# Fitting a nanobody to a DUF306 protein

A phenylalanine lies on a β-strand of the target, a DUF306 domain-containing protein from Polaribacter, with aliphatic side chains beside it and polar groups all around. This is the surface our nanobody covers. All structures and binding effects here are computed estimates, and none has been tested by experiment.

Target sequence: MKKAYFFLFLISMFSCAEQPENKETEKDFLNTIVGKWNLSEIKGFSSTDIKNLRIAPFIKFEENKISGTNGCNNFFSSITTISKNNISFSPFGETKMMCQEMKISDTFGELISKTDMYFLKNNTLIFLNKKNENLLTFTKE

Starting nanobody: DVQLQESGGGLVQAGGSLRLSCAASGSVDDFVLMGWWRQAPGKEREFVARIYDSEETYLADSVKGRFTISIDSAENTLALQMNRLKPEDTAVYYCFADDPREYWGQGTQVTVSS

A model of the two together, with the target as the first chain:
């Protein structure tokens, strides 16, 4: 009787109170995405279109802070929420330069603000919208 | 450059099953994402299923419980098992993969007769 109660109590303790160290936290997901990520794919354009840009687009994560360039303007934001595969951003601010070619830079701004999910493996980061469409793909610098 | 080639499409009666395969020139275990999309005549291309890191699967609500996505590392293929097929599953099915570029197959026709 006492041994069976003690065994049931231990199972109940582990079942009711998951240890914090066994769960990934928001800080853990922030740490996995940290760094500078160069644009490799953008929906609606070829890789040649990206390579022909005078300034290579990138996004940089530092804790919850976001900075980068869309190839024309510098942009800034913050991560408002992050989990294993979901991410959300505050509204993006950006500089207001006029460039000779702005199709990719404008599209980059539109797509990054529609991002709902992220997938990371090795040195590749992929942003998807809620409809599972690939929006942007990056490689780590 | 990665090449993707679908196979296993065809004509099947409603309630039947088909298994689609997607052969890749690169290792299927190396992609961040692989998956399946479909396009019915006159409709936009729609998401069917994805597999993340060769392990974590997600299926669209319209096919959940009927379709299964998997990777066969021995054959180096992505598979879509389609059970209890309905006429509304009729579409061209496209394989896709991403790492670091997005790659698409040519598509395979699936036709479900009532």
């Amino acid at each position: 009787m006492k041994k069976a109660y003690f065994f049931l109590f231990l199972i109940s303790m582990f079942s009711c109170a998951e240890q914090p160290e066994n769960k990934e936290t928001e800080k853990d997901f922030l740490n996995t995405i940290v760094g500078k990520w160069n644009l490799s794919e953008i929906k609606g354009f070829s890789s040649t279109d990206i390579k022909n840009l005078r300034i290579a687009p990138f996004i940089k994560f530092e804790e919850n802070k976001i900075s980068g360039t869309n190839g024309c303007n510098n942009f800034f934001s913050s991560i408002t929420t992050i989990s294993k595969n979901n991410i959300s951003f505050s509204p993006f601010g950006e500089t207001k330069m006029m460039c000779q070619e702005m199709k990719i830079s404008d599209t980059f701004g539109e797509l990054i603000s529609k991002t709902d999910m992220y997938f990371l493996k090795n040195n590749t980061l992929i942003f998807l919208n809620k409809k599972n469409e690939n929006l942007l793909t990056f490689t780590k610098e | 450059d990665v090449q993707l080639q679908e196979s296993g499409g065809g004509l099947v009666q409603a309630g039947g099953s088909l298994r689609l395969s997607c052969a890749a020139s690169g290792s299927v275990d190396d992609f961040v994402l692989m998956g399946w999309w479909r396009q019915a005549p006159g409709k936009e291309r729609e998401f069917v299923a994805r597999i993340y890191d060769s392990e974590e699967t997600y299926l669209a609500d319209s096919v959940k419980g009927r379709f299964t996505i998997s990777i066969d590392s021995a054959e180096n293929t992505l598979a879509l098992q389609m059970n209890r097929l309905k006429p509304e599953d009729t579409a061209v099915y496209y394989c896709f993969a991403d790492d670091p570029r997005e790659y698409w197959g040519q598509g395979t026709q699936v036709t479900v007769s009532s």

Residues are numbered sequentially along each chain, not by an antibody scheme. The phenylalanine is target Phe119, and the nanobody meets it with Val32 and Leu33 from CDR1 and Arg50 and Tyr52 from CDR2. CDR3 reaches target Thr124, Ile126, Asn134 and Thr139, while framework Trp37 and Phe47 rest against target Asn132. Each round makes one mutation in the incumbent, the best design so far, and compares the two.

## Round 1: E102D

Problem: What happens when E102D shortens an acidic side chain in CDR3?

Solution: Predicted binding is greatly reduced. Binder Glu102 touches and hydrogen-bonds to target Asn134, whereas the variant cannot be placed reliably. Aspartate may lack the reach in this version of the loop, but that is conjecture. The starting design stays.

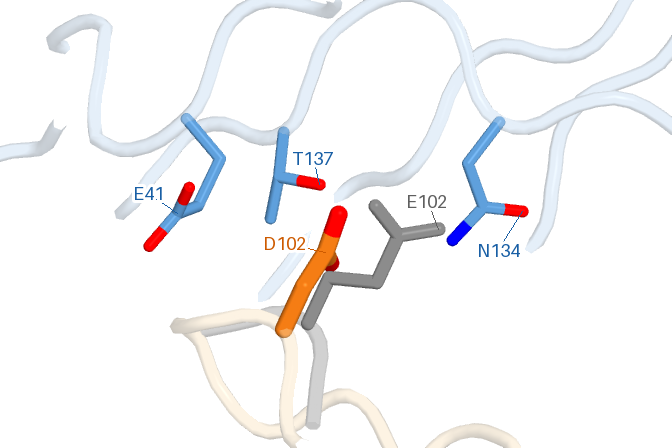
E102D near target Glu41, Asn134 and Thr137, with the old side chain gray, the new one orange and target residues blue. Dashes in these pictures mark polar contacts in a single prediction; the discussion ignores those that don't recur across predictions.

## Round 2: D99G

Problem: How does the design respond when D99G removes a CDR3 side chain?

Solution: It makes a large predicted gain, and the variant becomes the incumbent. Binder Asp99 hydrogen-bonds to target Thr124, while Gly99 only grazes Thr124 and Ile126, so contacts alone do not explain the result. Glycine may let the loop relax, or spare the cost of stripping water from a charge beside a nonpolar residue.

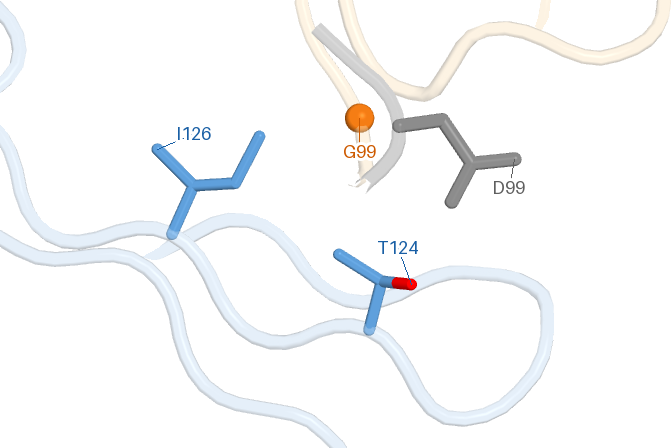
D99G beside target Thr124 and Ile126.

## Round 3: D29A

Problem: What follows when D29A takes a charge out of CDR1?

Solution: Predicted binding is essentially unchanged, and the mutation is not kept. Binder residue 29 hydrogen-bonds to target Lys121 through its backbone, which alanine can do just as well. A salt bridge also appears between binder Arg101 and target Glu41, without evident benefit.

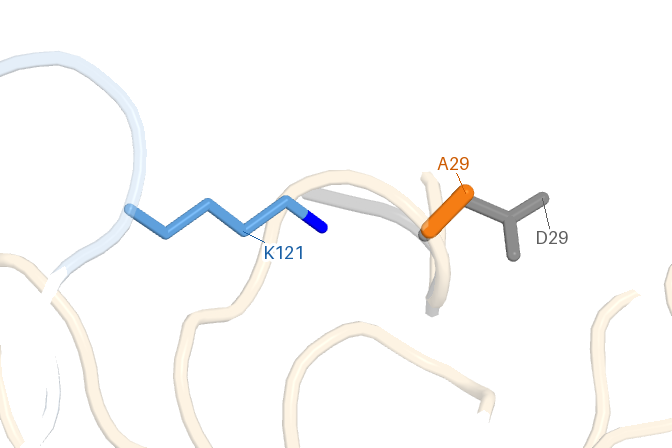
D29A beside target Lys121.

## Round 4: R50F

Problem: R50F trades a CDR2 charge for an aromatic ring. Which does the site prefer?

Solution: Arginine, since the mutation brings a large predicted loss. Binder Arg50 lies against target Phe119 and hydrogen-bonds to Asn132. The variant has no dependable placement, perhaps because phenylalanine offers nonpolar surface but cannot replace that bond.

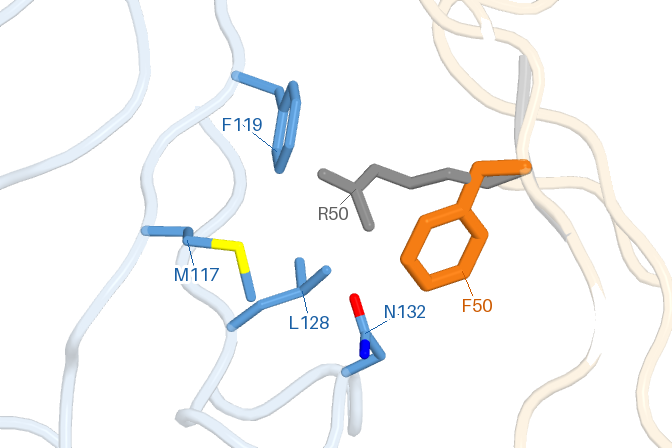
R50F overlaid on the incumbent's pose, with target Met117, Phe119, Leu128 and Asn132.

## Round 5: R101D

Problem: What does reversing a CDR3 charge with R101D do?

Solution: Predicted binding is reduced. Binder Arg101 touches target Glu41, although it also sits near the positive Lys51. Asp101 gives up that contact and brings its own negative charge close to Glu41, so repulsion is a likely cause. Arginine stays.

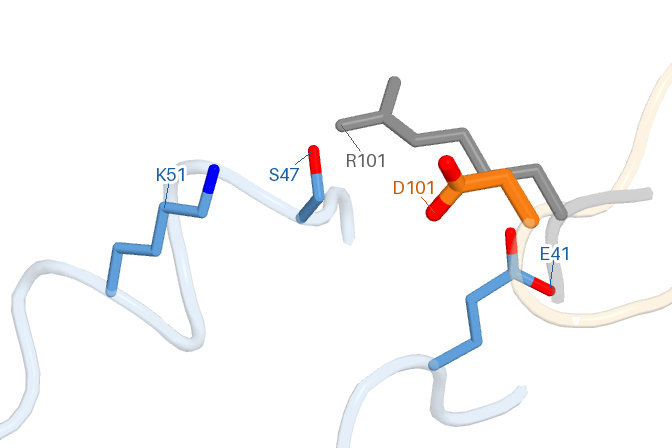
R101D among target Glu41, Ser47 and Lys51.

## Round 6: D53E

Problem: D53E keeps a CDR2 charge and adds one methylene. How does it fare?

Solution: The predicted loss is large. Binder Asp53 nestles against target Lys121 in a salt bridge, and with glutamate the model finds no convincing arrangement. Because the charge is the same, the pairing probably depends on length and geometry.

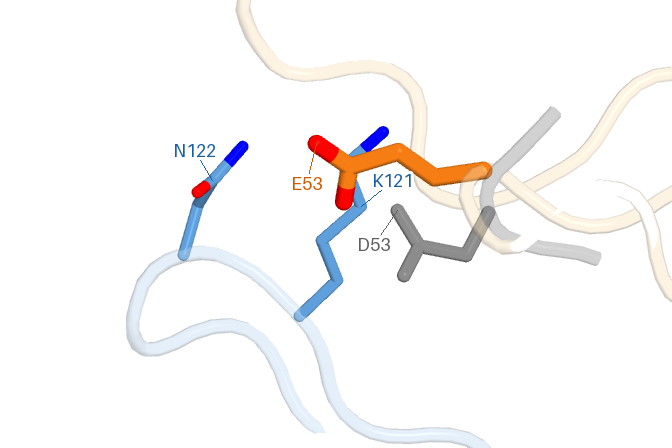
D53E overlaid on the incumbent's pose, with target Lys121 and Asn122.

## Round 7: L33F

Problem: What comes of placing a larger hydrophobic residue in CDR1 with L33F?

Solution: Predicted binding falls sharply. In the incumbent, Leu33 touches target Phe119 and Leu128. Phe33 keeps both and adds Ile126, so lost contact is not the explanation. The rigid ring may fit this patch less comfortably than branched leucine.

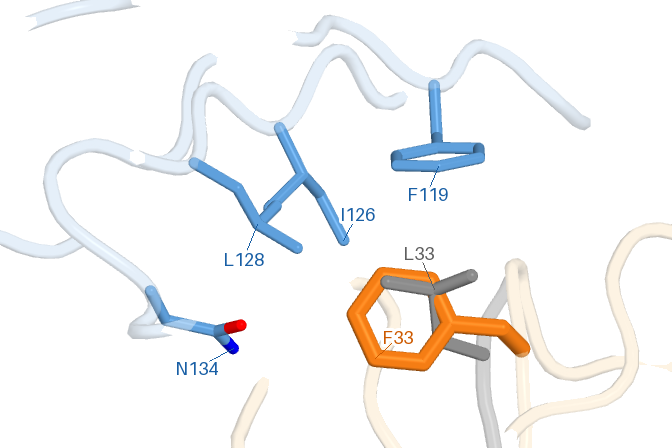
L33F with target Phe119, Ile126, Leu128 and Asn134.

## Round 8: L33E

Problem: And if L33E puts an acid at the same position?

Solution: Again there is a large predicted loss. Binder Glu33 still touches target Phe119 and hydrogen-bonds to Asn134, but leaves Leu128. Elsewhere, binder Arg50 bonds to the backbone of target Asn132, and binder Tyr58 engages target Asn85 and Phe119. These additions apparently cannot pay for a charge on a hydrophobic patch.

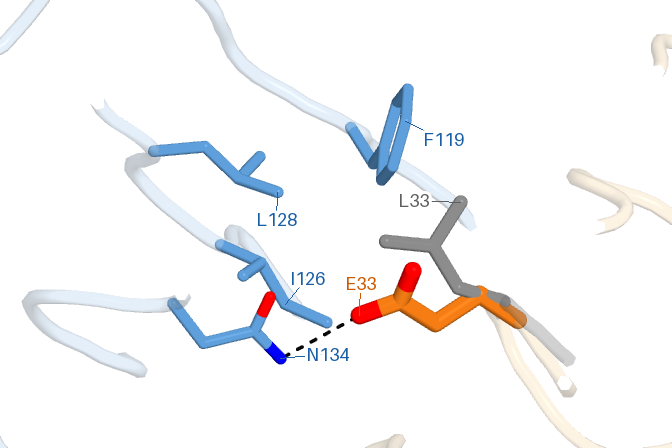
L33E with target Phe119, Ile126, Leu128 and Asn134.

## Round 9: L33Y

Problem: How does L33Y, a ring with a polar tip, compare with leucine?

Solution: Predicted binding is reduced, though less severely than with phenylalanine or glutamate. Binder Tyr33 retains target Phe119 and Leu128, adds Ile126 and Asn134, and hydrogen-bonds to the latter. That bond may partly offset an awkward ring. Leu33 remains.

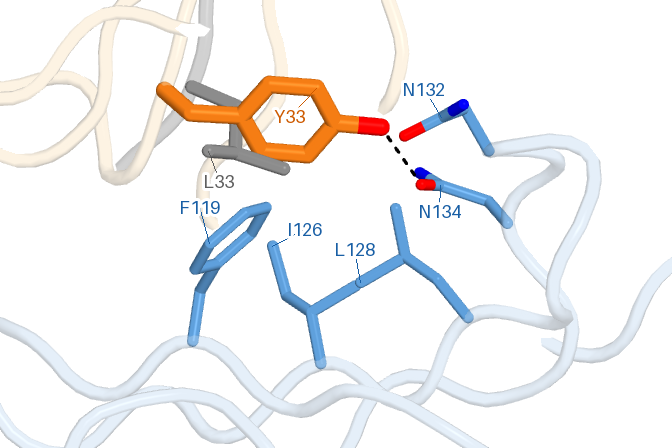
L33Y with target Phe119, Ile126, Leu128, Asn132 and Asn134.

## Round 10: D53T

Problem: What if D53T gives CDR2 a short, polar but neutral side chain?

Solution: A large predicted loss follows. Threonine cannot reproduce the salt bridge from binder Asp53 to target Lys121, and the variant's position is uncertain. Together with D53E, this suggests that both the charge and its reach matter.

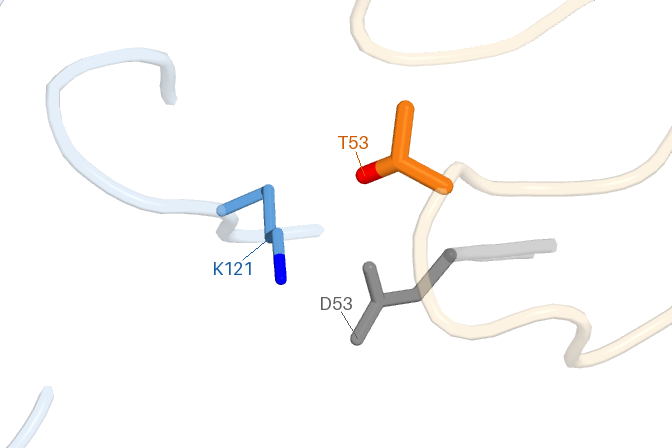
D53T beside target Lys121.

## Round 11: V32W

Problem: V32W brings the largest side chain into CDR1. What is the effect?

Solution: Predicted binding is much reduced. Binder Val32 sits among target Phe119, Lys121, Thr124 and Ile126. No trustworthy complex emerges with tryptophan, plausibly because an indole overfills the space between them.

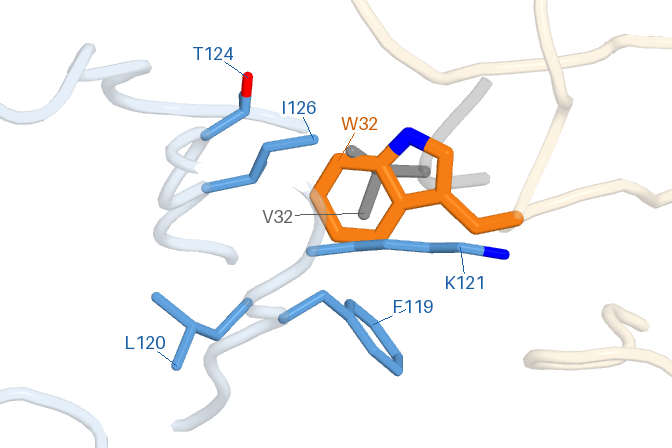
V32W among target Phe119, Leu120, Lys121, Thr124 and Ile126.

## Round 12: R101H

Problem: Where does R101H, with its smaller and mostly neutral side chain, leave CDR3?

Solution: Predicted binding holds about level, and the incumbent keeps arginine. Like Arg101, binder His101 touches target Glu41. It adds a hydrogen bond there and no longer sets a like charge near target Lys51. A compatible polar partner for Glu41 seems to suffice, even without a full positive charge.

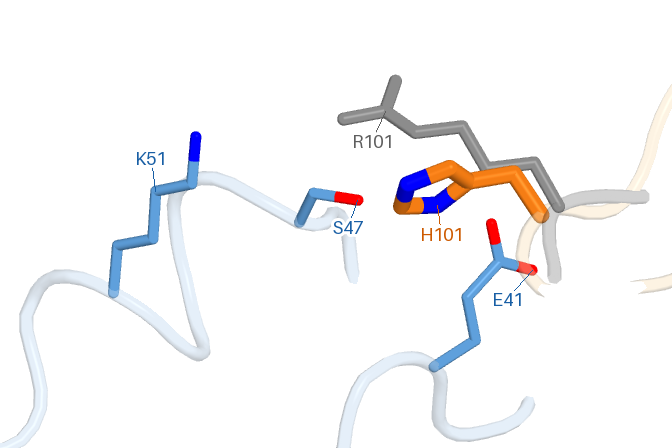
R101H among target Glu41, Ser47 and Lys51.

## Round 13: V32I

Problem: What does one extra carbon do in CDR1, through V32I?

Solution: There is no appreciable predicted change, so valine stays. Binder Ile32 keeps valine's partners and also reaches target Leu120. Around target Glu41, binder Arg101 gains a salt bridge, Asp98 no longer holds its charge nearby, and Glu102 loses a backbone hydrogen bond. Position 32 appears to tolerate modest growth without rewarding it.

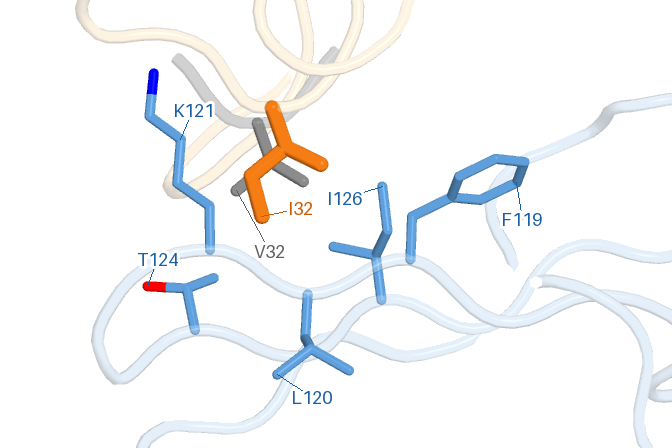
V32I among target Phe119, Leu120, Lys121, Thr124 and Ile126.

## Round 14: E102D

Problem: What does E102D do in the present incumbent?

Solution: Predicted binding is improved, and the mutation is carried forward with D99G. In the Gly99 loop, binder Glu102 makes a backbone hydrogen bond to target Glu41, with the two acids close together. Asp102 remains near Glu41 but hydrogen-bonds to target Asn134 instead. Binder Arg101 gains a salt bridge with Glu41, while binder Asp98 loses both its proximity to that acid and its contact with target Ile126.

Similar changes around Glu41 bring no gain in round 13, so the Asn134 bond may contribute here. The same mutation causes a large predicted loss in round 1, and the only difference in sequence is D99G: a substitution's value can depend on its neighbors.

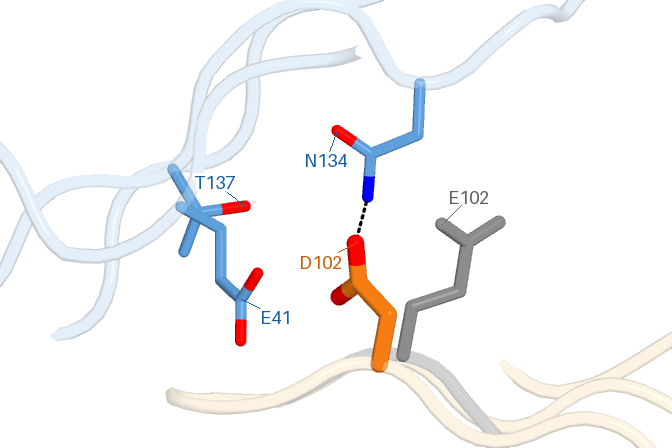
E102D near target Glu41, Asn134 and Thr137.

## Round 15: Y52I

Problem: Y52I exchanges a CDR2 aromatic for a branched aliphatic residue. With what result?

Solution: Predicted binding drops steeply. Binder Tyr52 rests on target Phe119 and Leu120 and hydrogen-bonds to the Leu120 backbone. The variant cannot be positioned with confidence. Isoleucine lacks both ring and hydroxyl, and either absence could be responsible.

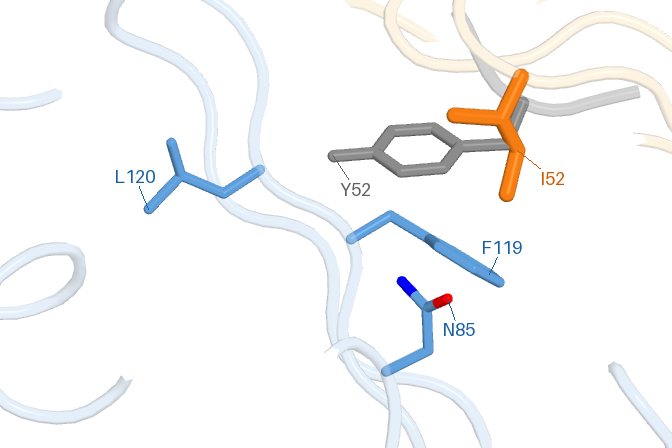
Y52I with target Asn85, Phe119 and Leu120.

## Round 16: S54K

Problem: What happens when S54K adds a long, basic side chain to CDR2?

Solution: The result is a large predicted loss, and the incumbent stands. Binder Ser54 only brushes target Lys121, yet the variant yields no reliable complex. The new lysine may repel Lys121 or compete with it for binder Asp53.

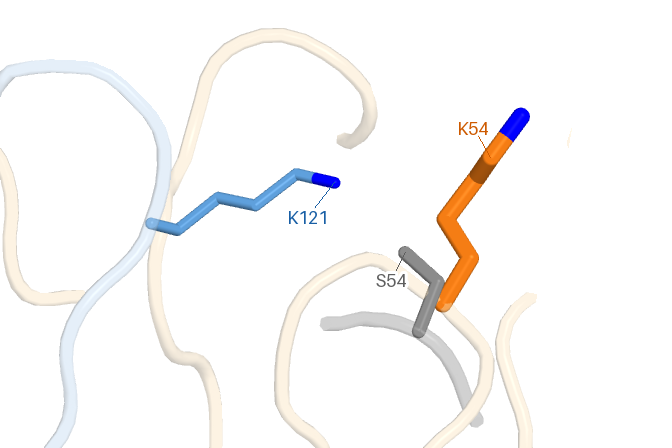
S54K beside target Lys121.

## What this target wants

The best design carries D99G and E102D. Its predicted binding is greatly improved over the start, and its interface is modeled with confidence.

Final nanobody: DVQLQESGGGLVQAGGSLRLSCAASGSVDDFVLMGWWRQAPGKEREFVARIYDSEETYLADSVKGRFTISIDSAENTLALQMNRLKPEDTAVYYCFADGPRDYWGQGTQVTVSS

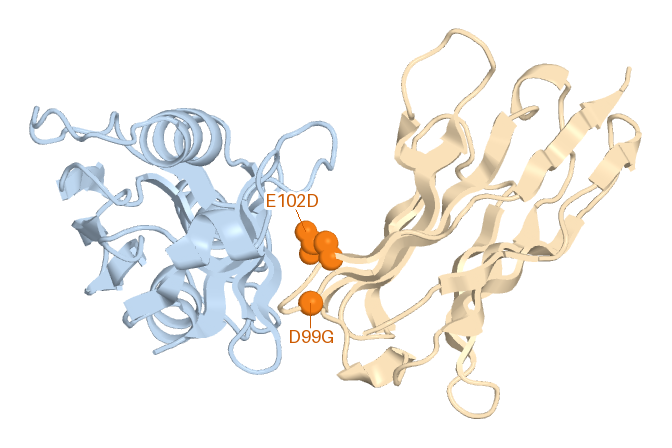
The final complex, with the target pale blue, the binder pale orange and side chains that differ from the start as orange spheres.

Over the target's hydrophobic patch of Phe119, Ile126 and Leu128, the predictions favor modest aliphatic side chains: valine or isoleucine at binder position 32 and leucine at 33. Alongside, they favor binder Arg50 and Tyr52, each combining contact with Phe119 and a hydrogen bond. Target Lys121 is best served by a short acid at binder position 53, and it also bonds to the binder backbone at 29 and 31. Binder Trp37 and Phe47 keep their contacts, as does the salt bridge from binder Glu56 to target Lys84, but no mutation tests them.

In CDR3, the predictions favor glycine at 99, arginine or histidine at 101 facing target Glu41, and aspartate at 102 bonding to target Asn134, provided Gly99 is present. They argue against tryptophan at 32, rings or an acid at 33, nonpolar replacements at 50 and 52, a longer or neutral residue at 53, and like charges beside the target's own, as with lysine at 54 or aspartate at 101.